# A nanobody against tick janus-B

The target was sex-regulated protein janus-B from Ixodidae: MSECSSLESIPEVKLDNGRFKYVLIKVHDKSDPDRTKLLVRGSASATYHADIYEREMSKIESNAELETECLGGGRIIHNPDCGEIKVFGYSQGYGQADHSKAVEILKRNFPEYTSITWSNEGY

The starting nanobody, numbered sequentially rather than by an antibody scheme: EVQLVESGGGLVQPGRSLTLSCAASGFTISGKYMGWYRQAPGKQRELVAAIGDGWIRYADSVKGRFTISRDNAKNSIYLQMNSLRPEDTALYYCAAGNLETDSLYWGQGTQVTVSS

All structures and binding outcomes here were computed, not measured in any assay.

## CDR3 and its surroundings

We begin in the binder's CDR3 with G97N, at a glycine that only grazed the target's Tyr90. The model's output was impaired binding, so the starting sequence remained the working design. The variant had no reliable pose to inspect, but a side chain here may have crowded Tyr90.

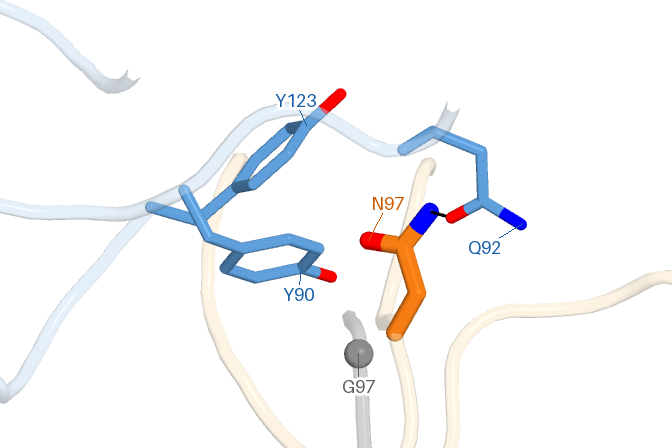
G97N near target Tyr90, Gln92 and Tyr123, with the old side chain gray, the new one orange and target residues blue. Each close-up shows one of several predicted models, with close polar atoms joined by dashes; the text counts only contacts that most of the models share.

Next door came N98W, where the binder's asparagine hydrogen-bonded through its backbone to the target's Tyr90. If this substitution were made, binding would probably be about the same, and it was not kept. Tryptophan preserved the bond, and binder Trp55 gained one to the backbone of target Gln92. A main-chain contact presumably depended little on the side chain.

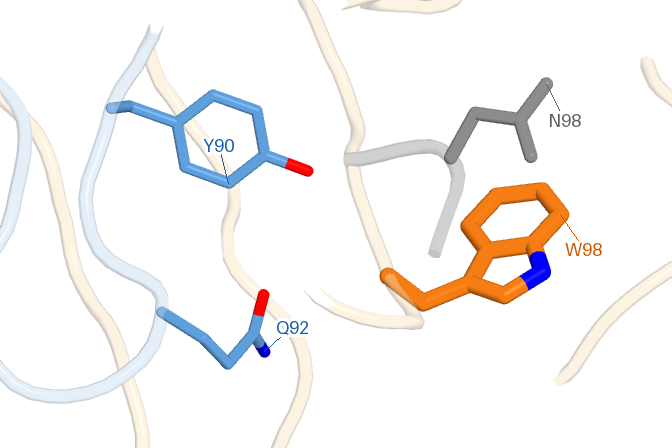
N98W with target Tyr90 and Gln92, the old binder overlaid on the new pose.

Round three was R57G/L104P. The binder's Arg57, in CDR2, hydrogen-bonded to the backbone of target Tyr94, while its Leu104, in CDR3, rested against target Tyr90. With this pair, the predicted hold loosened, and both were dropped. No dependable complex emerged. Glycine cannot reach as arginine does, and proline constrains the backbone, so either could have been responsible.

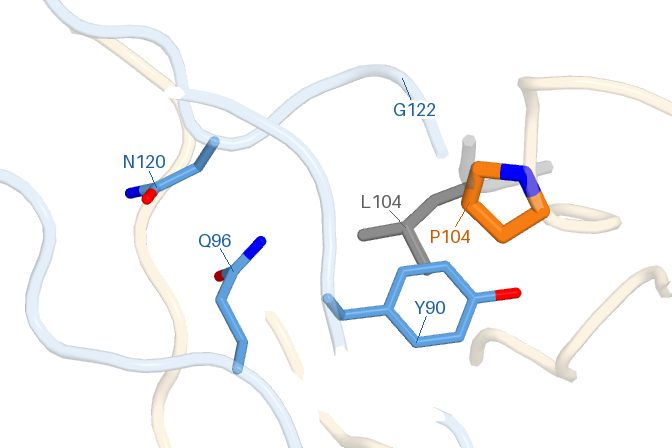
L104P with target Tyr90, Gln96, Asn120 and Gly122.

L104T then changed only that leucine lying against the target's Tyr90. The model returned impaired binding, and leucine stayed. The variant's placement was uncertain, but threonine, being shorter and more polar, would probably have covered the aromatic ring less well.

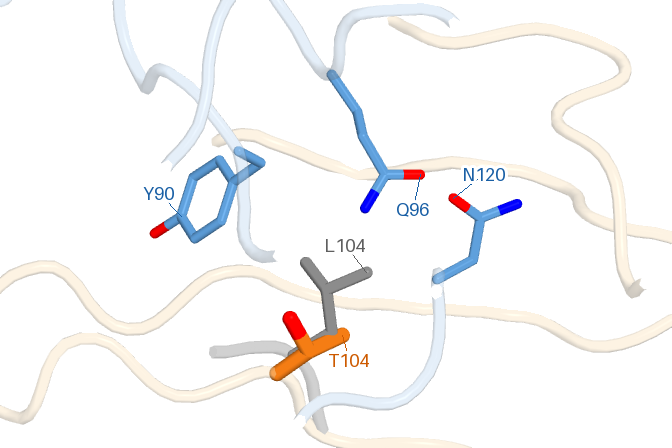
L104T overlaid on the earlier pose, with target Tyr90, Gln96 and Asn120.

## CDR1 and CDR3 around the target's Tyr90 and Gln92

Now consider Y33F/D102N. The binder's Tyr33, in CDR1, lay against target Tyr90 and Gly95 and made a backbone hydrogen bond to Gln92. Its Asp102, in CDR3, leaned on target Arg75 and formed a salt bridge with it. If both substitutions were made, binding would probably be compromised, so neither went forward. The model could not settle on a pose, and because a hydroxyl and a charge disappeared together, their effects could not be separated.

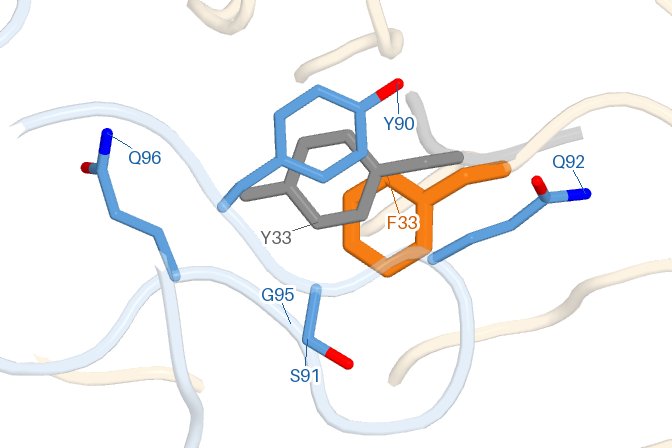
Y33F with target Tyr90, Gln92 and Gly95.

Y33K, on its own, replaced the ring that met the target's Tyr90 and Gly95. With lysine there, the computed hold loosened, and tyrosine was retained. The new contacts were unresolved, though a flexible, charged chain seemed a poor substitute for a flat aromatic surface.

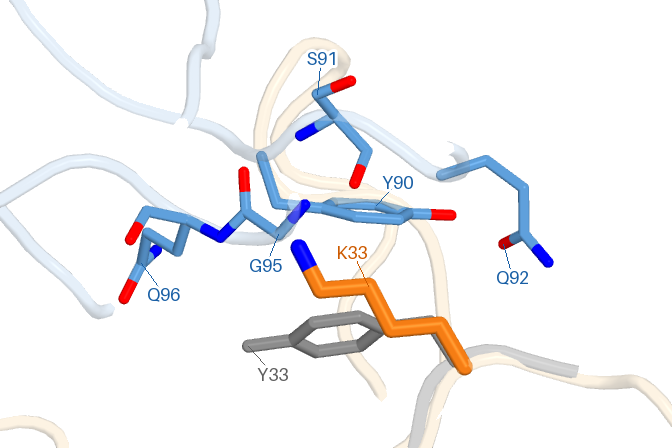
Y33K overlaid on the earlier pose, with target Tyr90, Gln92 and Gly95.

Back in CDR3, G97L put a hydrophobic side chain on the glycine that skimmed the target's Tyr90. The model reported impaired binding, and the working design stood. There was no trustworthy pose, but with polar asparagine and oily leucine faring alike, space or backbone shape looked more important than polarity.

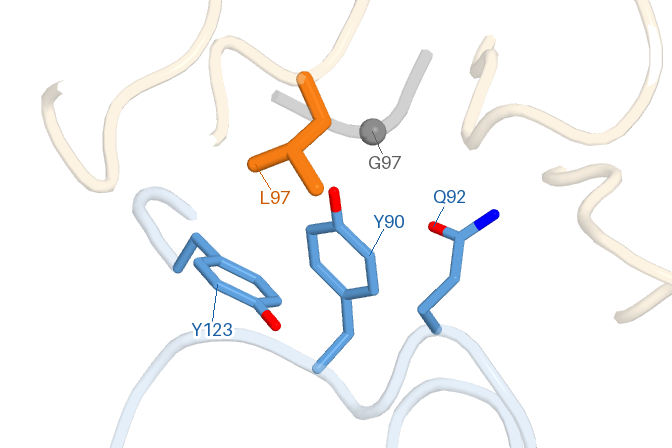
G97L with target Tyr90, Gln92 and Tyr123.

Round eight, G31H, altered a CDR1 glycine whose backbone hydrogen-bonded to the target's Gln92. If histidine were placed there, binding would probably suffer, so glycine remained. No well-defined complex was available to explain this. Glycine may have allowed a loop shape that histidine could not easily adopt.

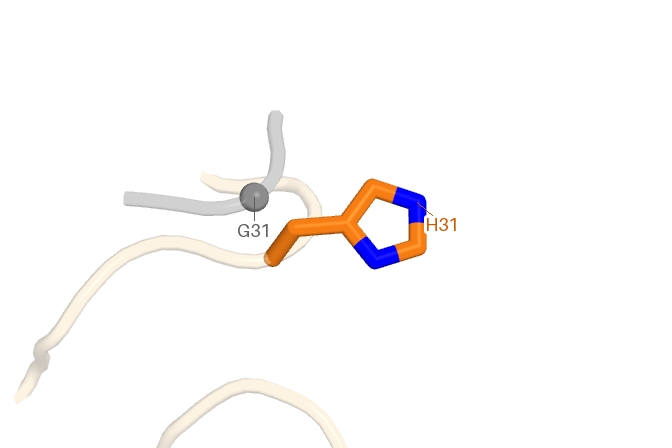
G31H, with no target residue near enough to be drawn.

Then came D102G, removing the CDR3 side chain that lay against the target's Arg75 and paired with its charge. With this substitution, the predicted hold tightened greatly, and the variant became the working design. Gly102 only brushed target Arg75, Phe88, Gly89 and Tyr90, but hydrogen bonds appeared elsewhere: from binder Trp55 to the backbone of target Gln92, and from the backbone of binder Thr101 to target Arg19. A smaller, more flexible residue probably let the loop settle in a way that was worth more than the salt bridge.

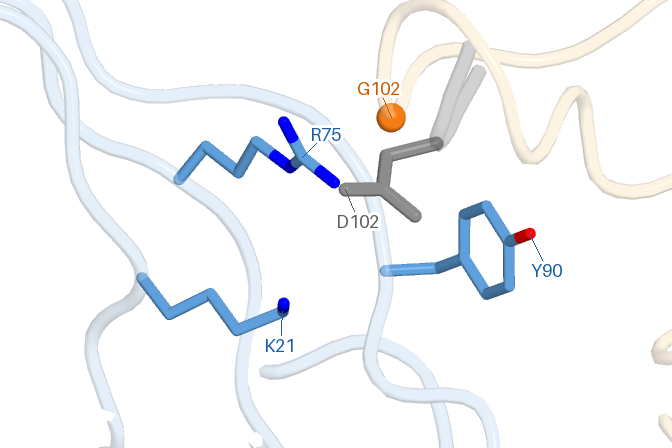
D102G with target Lys21, Arg75 and Tyr90.

## The binder's loops along the target's Tyr90 to Gln96

On that background, R57F replaced the CDR2 arginine, which now hydrogen-bonded to the backbone of target Tyr94 and Gln96. The model's output was severely impaired binding, and the substitution was set aside. No credible pose was found. Phenylalanine's side chain cannot donate hydrogen bonds, which likely left this stretch of target backbone without a partner.

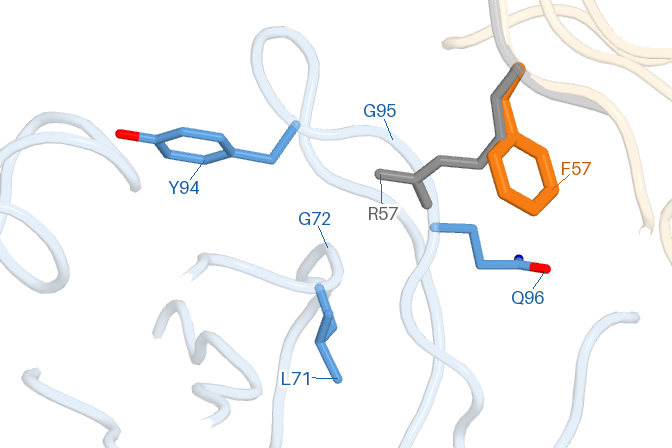
R57F overlaid on the earlier pose, with target Leu71, Tyr94 and Gln96.

Y33S/G102M changed both the binder tyrosine resting on target Tyr90 and Gly95 and the new glycine near target Arg75. If this pair were introduced, binding would probably be badly compromised, and neither was kept. The complex could not be placed with confidence. Losing the ring, restoring bulk in CDR3, or both might have accounted for it.

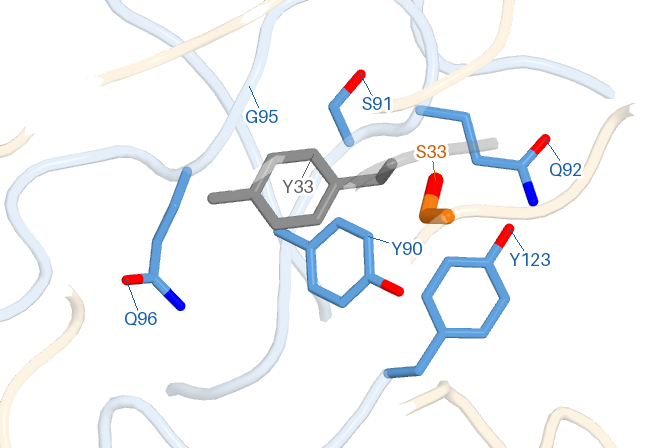
Y33S with target Tyr90, Gln92, Gly95 and Tyr123.

Round twelve was W55Y, in CDR2. The tryptophan hydrogen-bonded to the backbone of target Gln92 and Gly93 and lay across Gly93 and Gly95. With tyrosine, the modelled hold tightened, and W55Y joined the working design. Tyr55 bonded to the backbone of target Ser91, Gln92 and Gly95 while resting on Gly93, Tyr94 and Gly95. Glycines leave a loop's main chain accessible, and a smaller ring tipped with a hydroxyl apparently suited that surface.

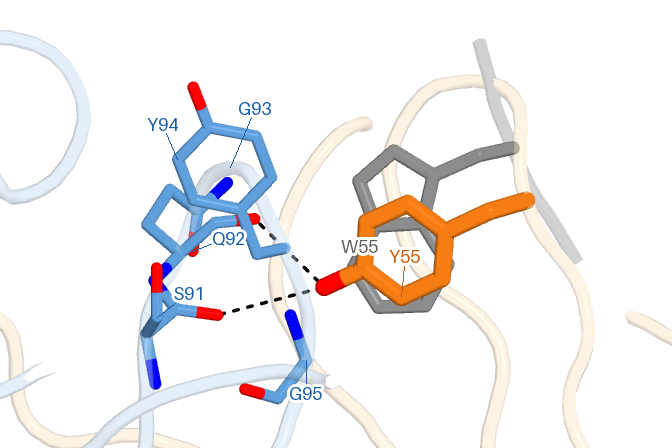
W55Y with the target's Ser91 through Gly95.

G97W brought the largest side chain to the CDR3 glycine at the edge of the target's Tyr90. The calculation gave greatly impaired binding, so glycine stayed. Once more the pose was indeterminate, consistent with there being little room at this position.

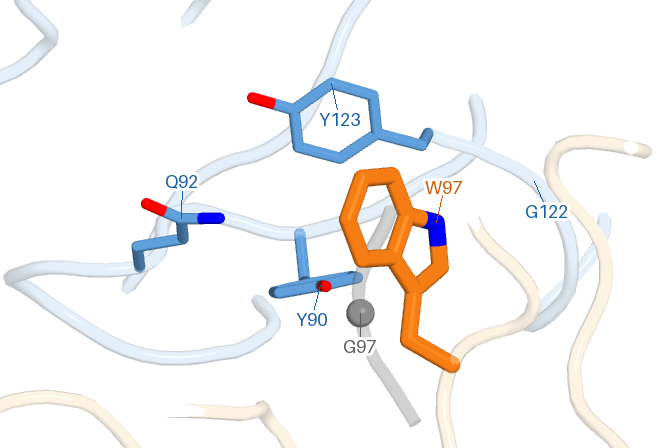
G97W with target Tyr90, Gln92, Gly122 and Tyr123.

Next was R57K/L99E. By now the binder's Arg57 hydrogen-bonded to the backbone of target Leu71 and Gln96. Its Leu99, in CDR3, sat against target Gln92 and made a backbone hydrogen bond to Tyr90. If both substitutions were made, binding would probably be improved, and both entered the working design.

Lys57 kept arginine's backbone partners, while Glu99 kept leucine's contacts and added a hydrogen bond to target Tyr90. Binder Tyr55 also came to rest on target Gln92, although binder Gly102 lost a main-chain bond with the Tyr90 backbone. The glutamate's new bond was a plausible contributor, but neither substitution was tried alone, so the credit belonged to the pair.

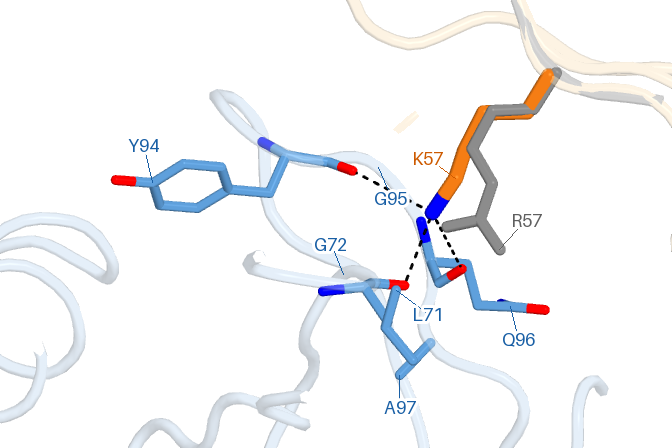
R57K with target Leu71, Tyr94 and Gln96.

Y33N put a small amide in place of the CDR1 ring that covered the target's Tyr90 and Gly95. With it, the predicted hold loosened sharply, and tyrosine was kept. No reliable contacts could be read out. Every variant lacking Tyr33 had fared worse, suggesting that its packing mattered, although only lysine and asparagine were tried in isolation.

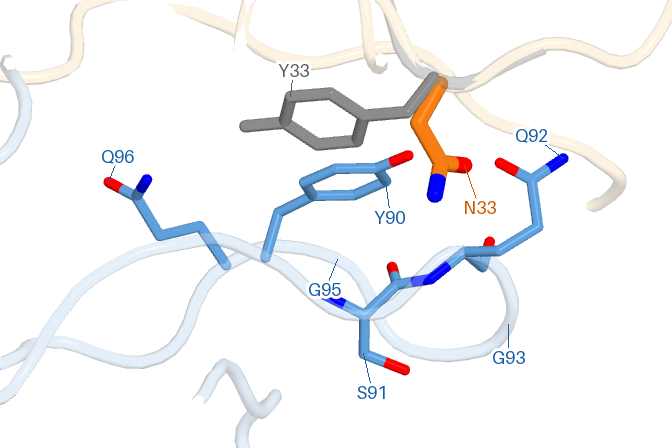
Y33N overlaid on the earlier pose, with target Tyr90, Gln92 and Gly95.

## CDR3 beside the target's Arg75, Phe88 and Tyr90

G102Q gave a long polar side chain to the glycine that lightly met target Arg75, Phe88, Gly89 and Tyr90. The model's output was impaired binding, and Gly102 remained. Glutamine lay against Arg75 and hydrogen-bonded to it, but binder Tyr55 lost its bond to the backbone of target Ser91. As with aspartate, engaging that arginine seemed to come at a cost to the fit elsewhere.

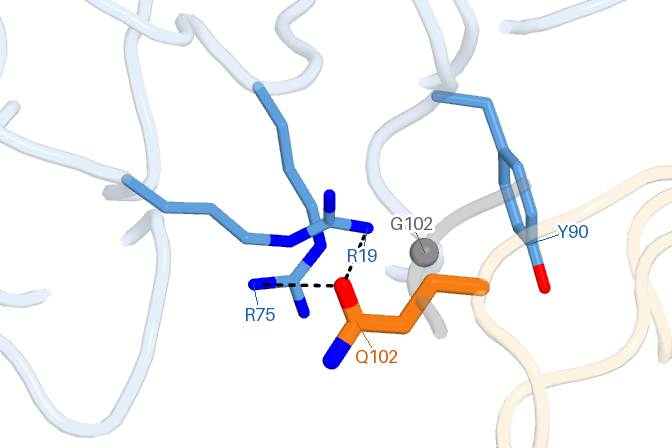
G102Q with target Arg19, Arg75 and Tyr90.

One position along, S103H replaced a serine in only glancing contact with the target's Tyr90 and Gly122. If it were made, binding would probably be essentially untouched, so the working design kept serine. Histidine did settle against target Phe88 and Gly122, and the contacts did not explain why that brought no gain.

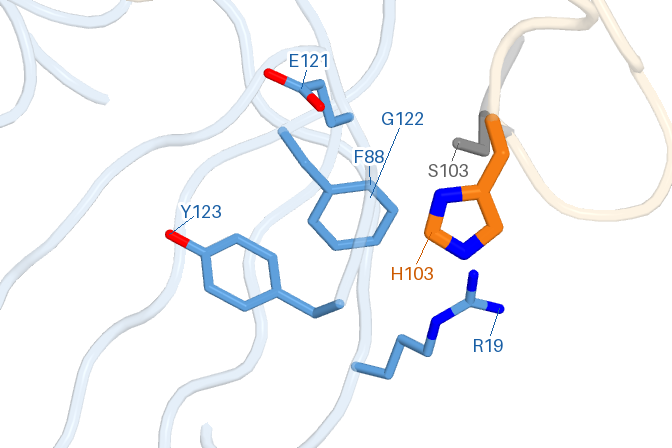
S103H with target Arg19, Phe88 and Gly122.

L104I exchanged the leucine on the target's Tyr90 for its isomer. With isoleucine, the computed hold loosened greatly, and leucine stayed. Ile104 scarcely reached target Tyr90 and Asn120, and binder Glu99 lost its side-chain hydrogen bond to Tyr90. Isoleucine, like threonine, branches next to the backbone, so leucine's shape probably mattered beyond its hydrophobicity.

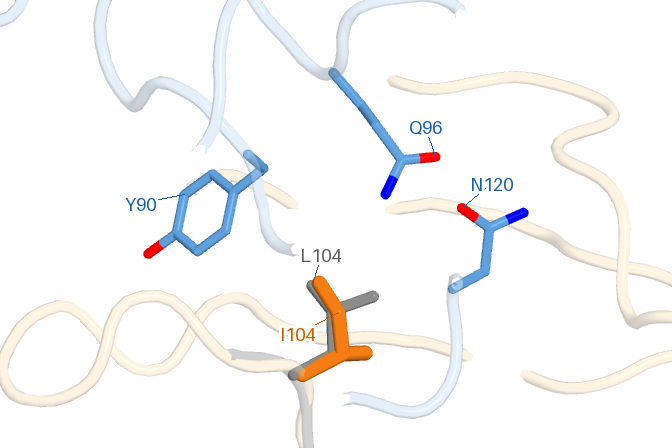
L104I with target Tyr90, Gln96 and Asn120.

G97S added just a small polar side chain to the glycine bordering the target's Tyr90. The model returned severely impaired binding, and the substitution was not adopted. Serine, like asparagine, leucine and tryptophan, yielded no dependable pose. The likeliest reading was that this position needed either the absence of a side chain or glycine's backbone freedom.

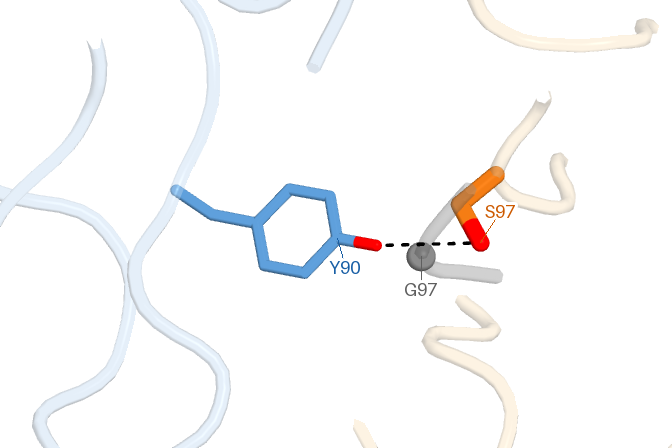
G97S with target Tyr90.

## What janus-B asked of a binder

The best design in the series carried W55Y/R57K/L99E/D102G. It ranked far above the start in predicted binding, and its interface was modelled with confidence.

Its sequence was: EVQLVESGGGLVQPGRSLTLSCAASGFTISGKYMGWYRQAPGKQRELVAAIGDGYIKYADSVKGRFTISRDNAKNSIYLQMNSLRPEDTALYYCAAGNEETGSLYWGQGTQVTVSS

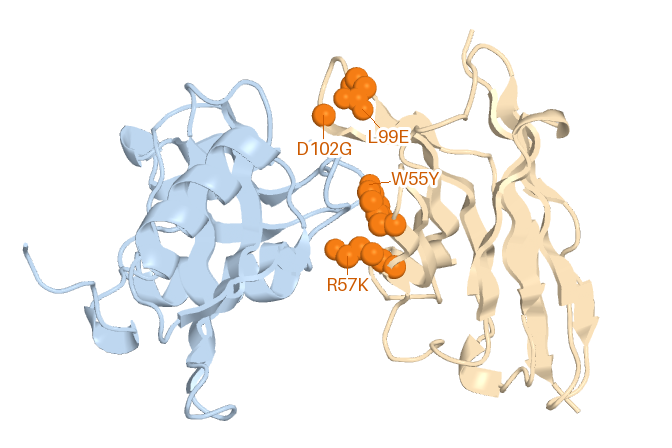
The whole final complex, with the target pale blue, the binder pale orange and side chains that differ from the start as orange spheres.

So what did the predictions favor? Above all, they favored a close fit to the target's loop from Tyr90 to Gln96. On the binder, that meant tyrosine at 33 and leucine at 104 against target Tyr90, tyrosine at 55 to cover and hydrogen-bond the loop's backbone, and a long, positively charged hydrogen-bond donor at 57. Glutamate at 99, bonding to target Tyr90, was favored in combination with lysine at 57. Glycine was preferred at binder positions 31, 97 and 102, probably for space or flexibility.

The binder's framework also took part, with Tyr37 on target Gln96 and Asn120, Gln44 on target Trp118, and Arg45 on target Asn120 and Glu121, but those positions were never varied. Binder positions 98 and 103 each tolerated a larger ring without benefit.

The predictions argued against adding side chains at those glycines, removing the ring at 33, placing a nonpolar residue at 57, or branching next to the backbone at 104. They also argued against reaching for the target's Arg75 from position 102, where neither a salt bridge nor a hydrogen bond matched having no side chain at all.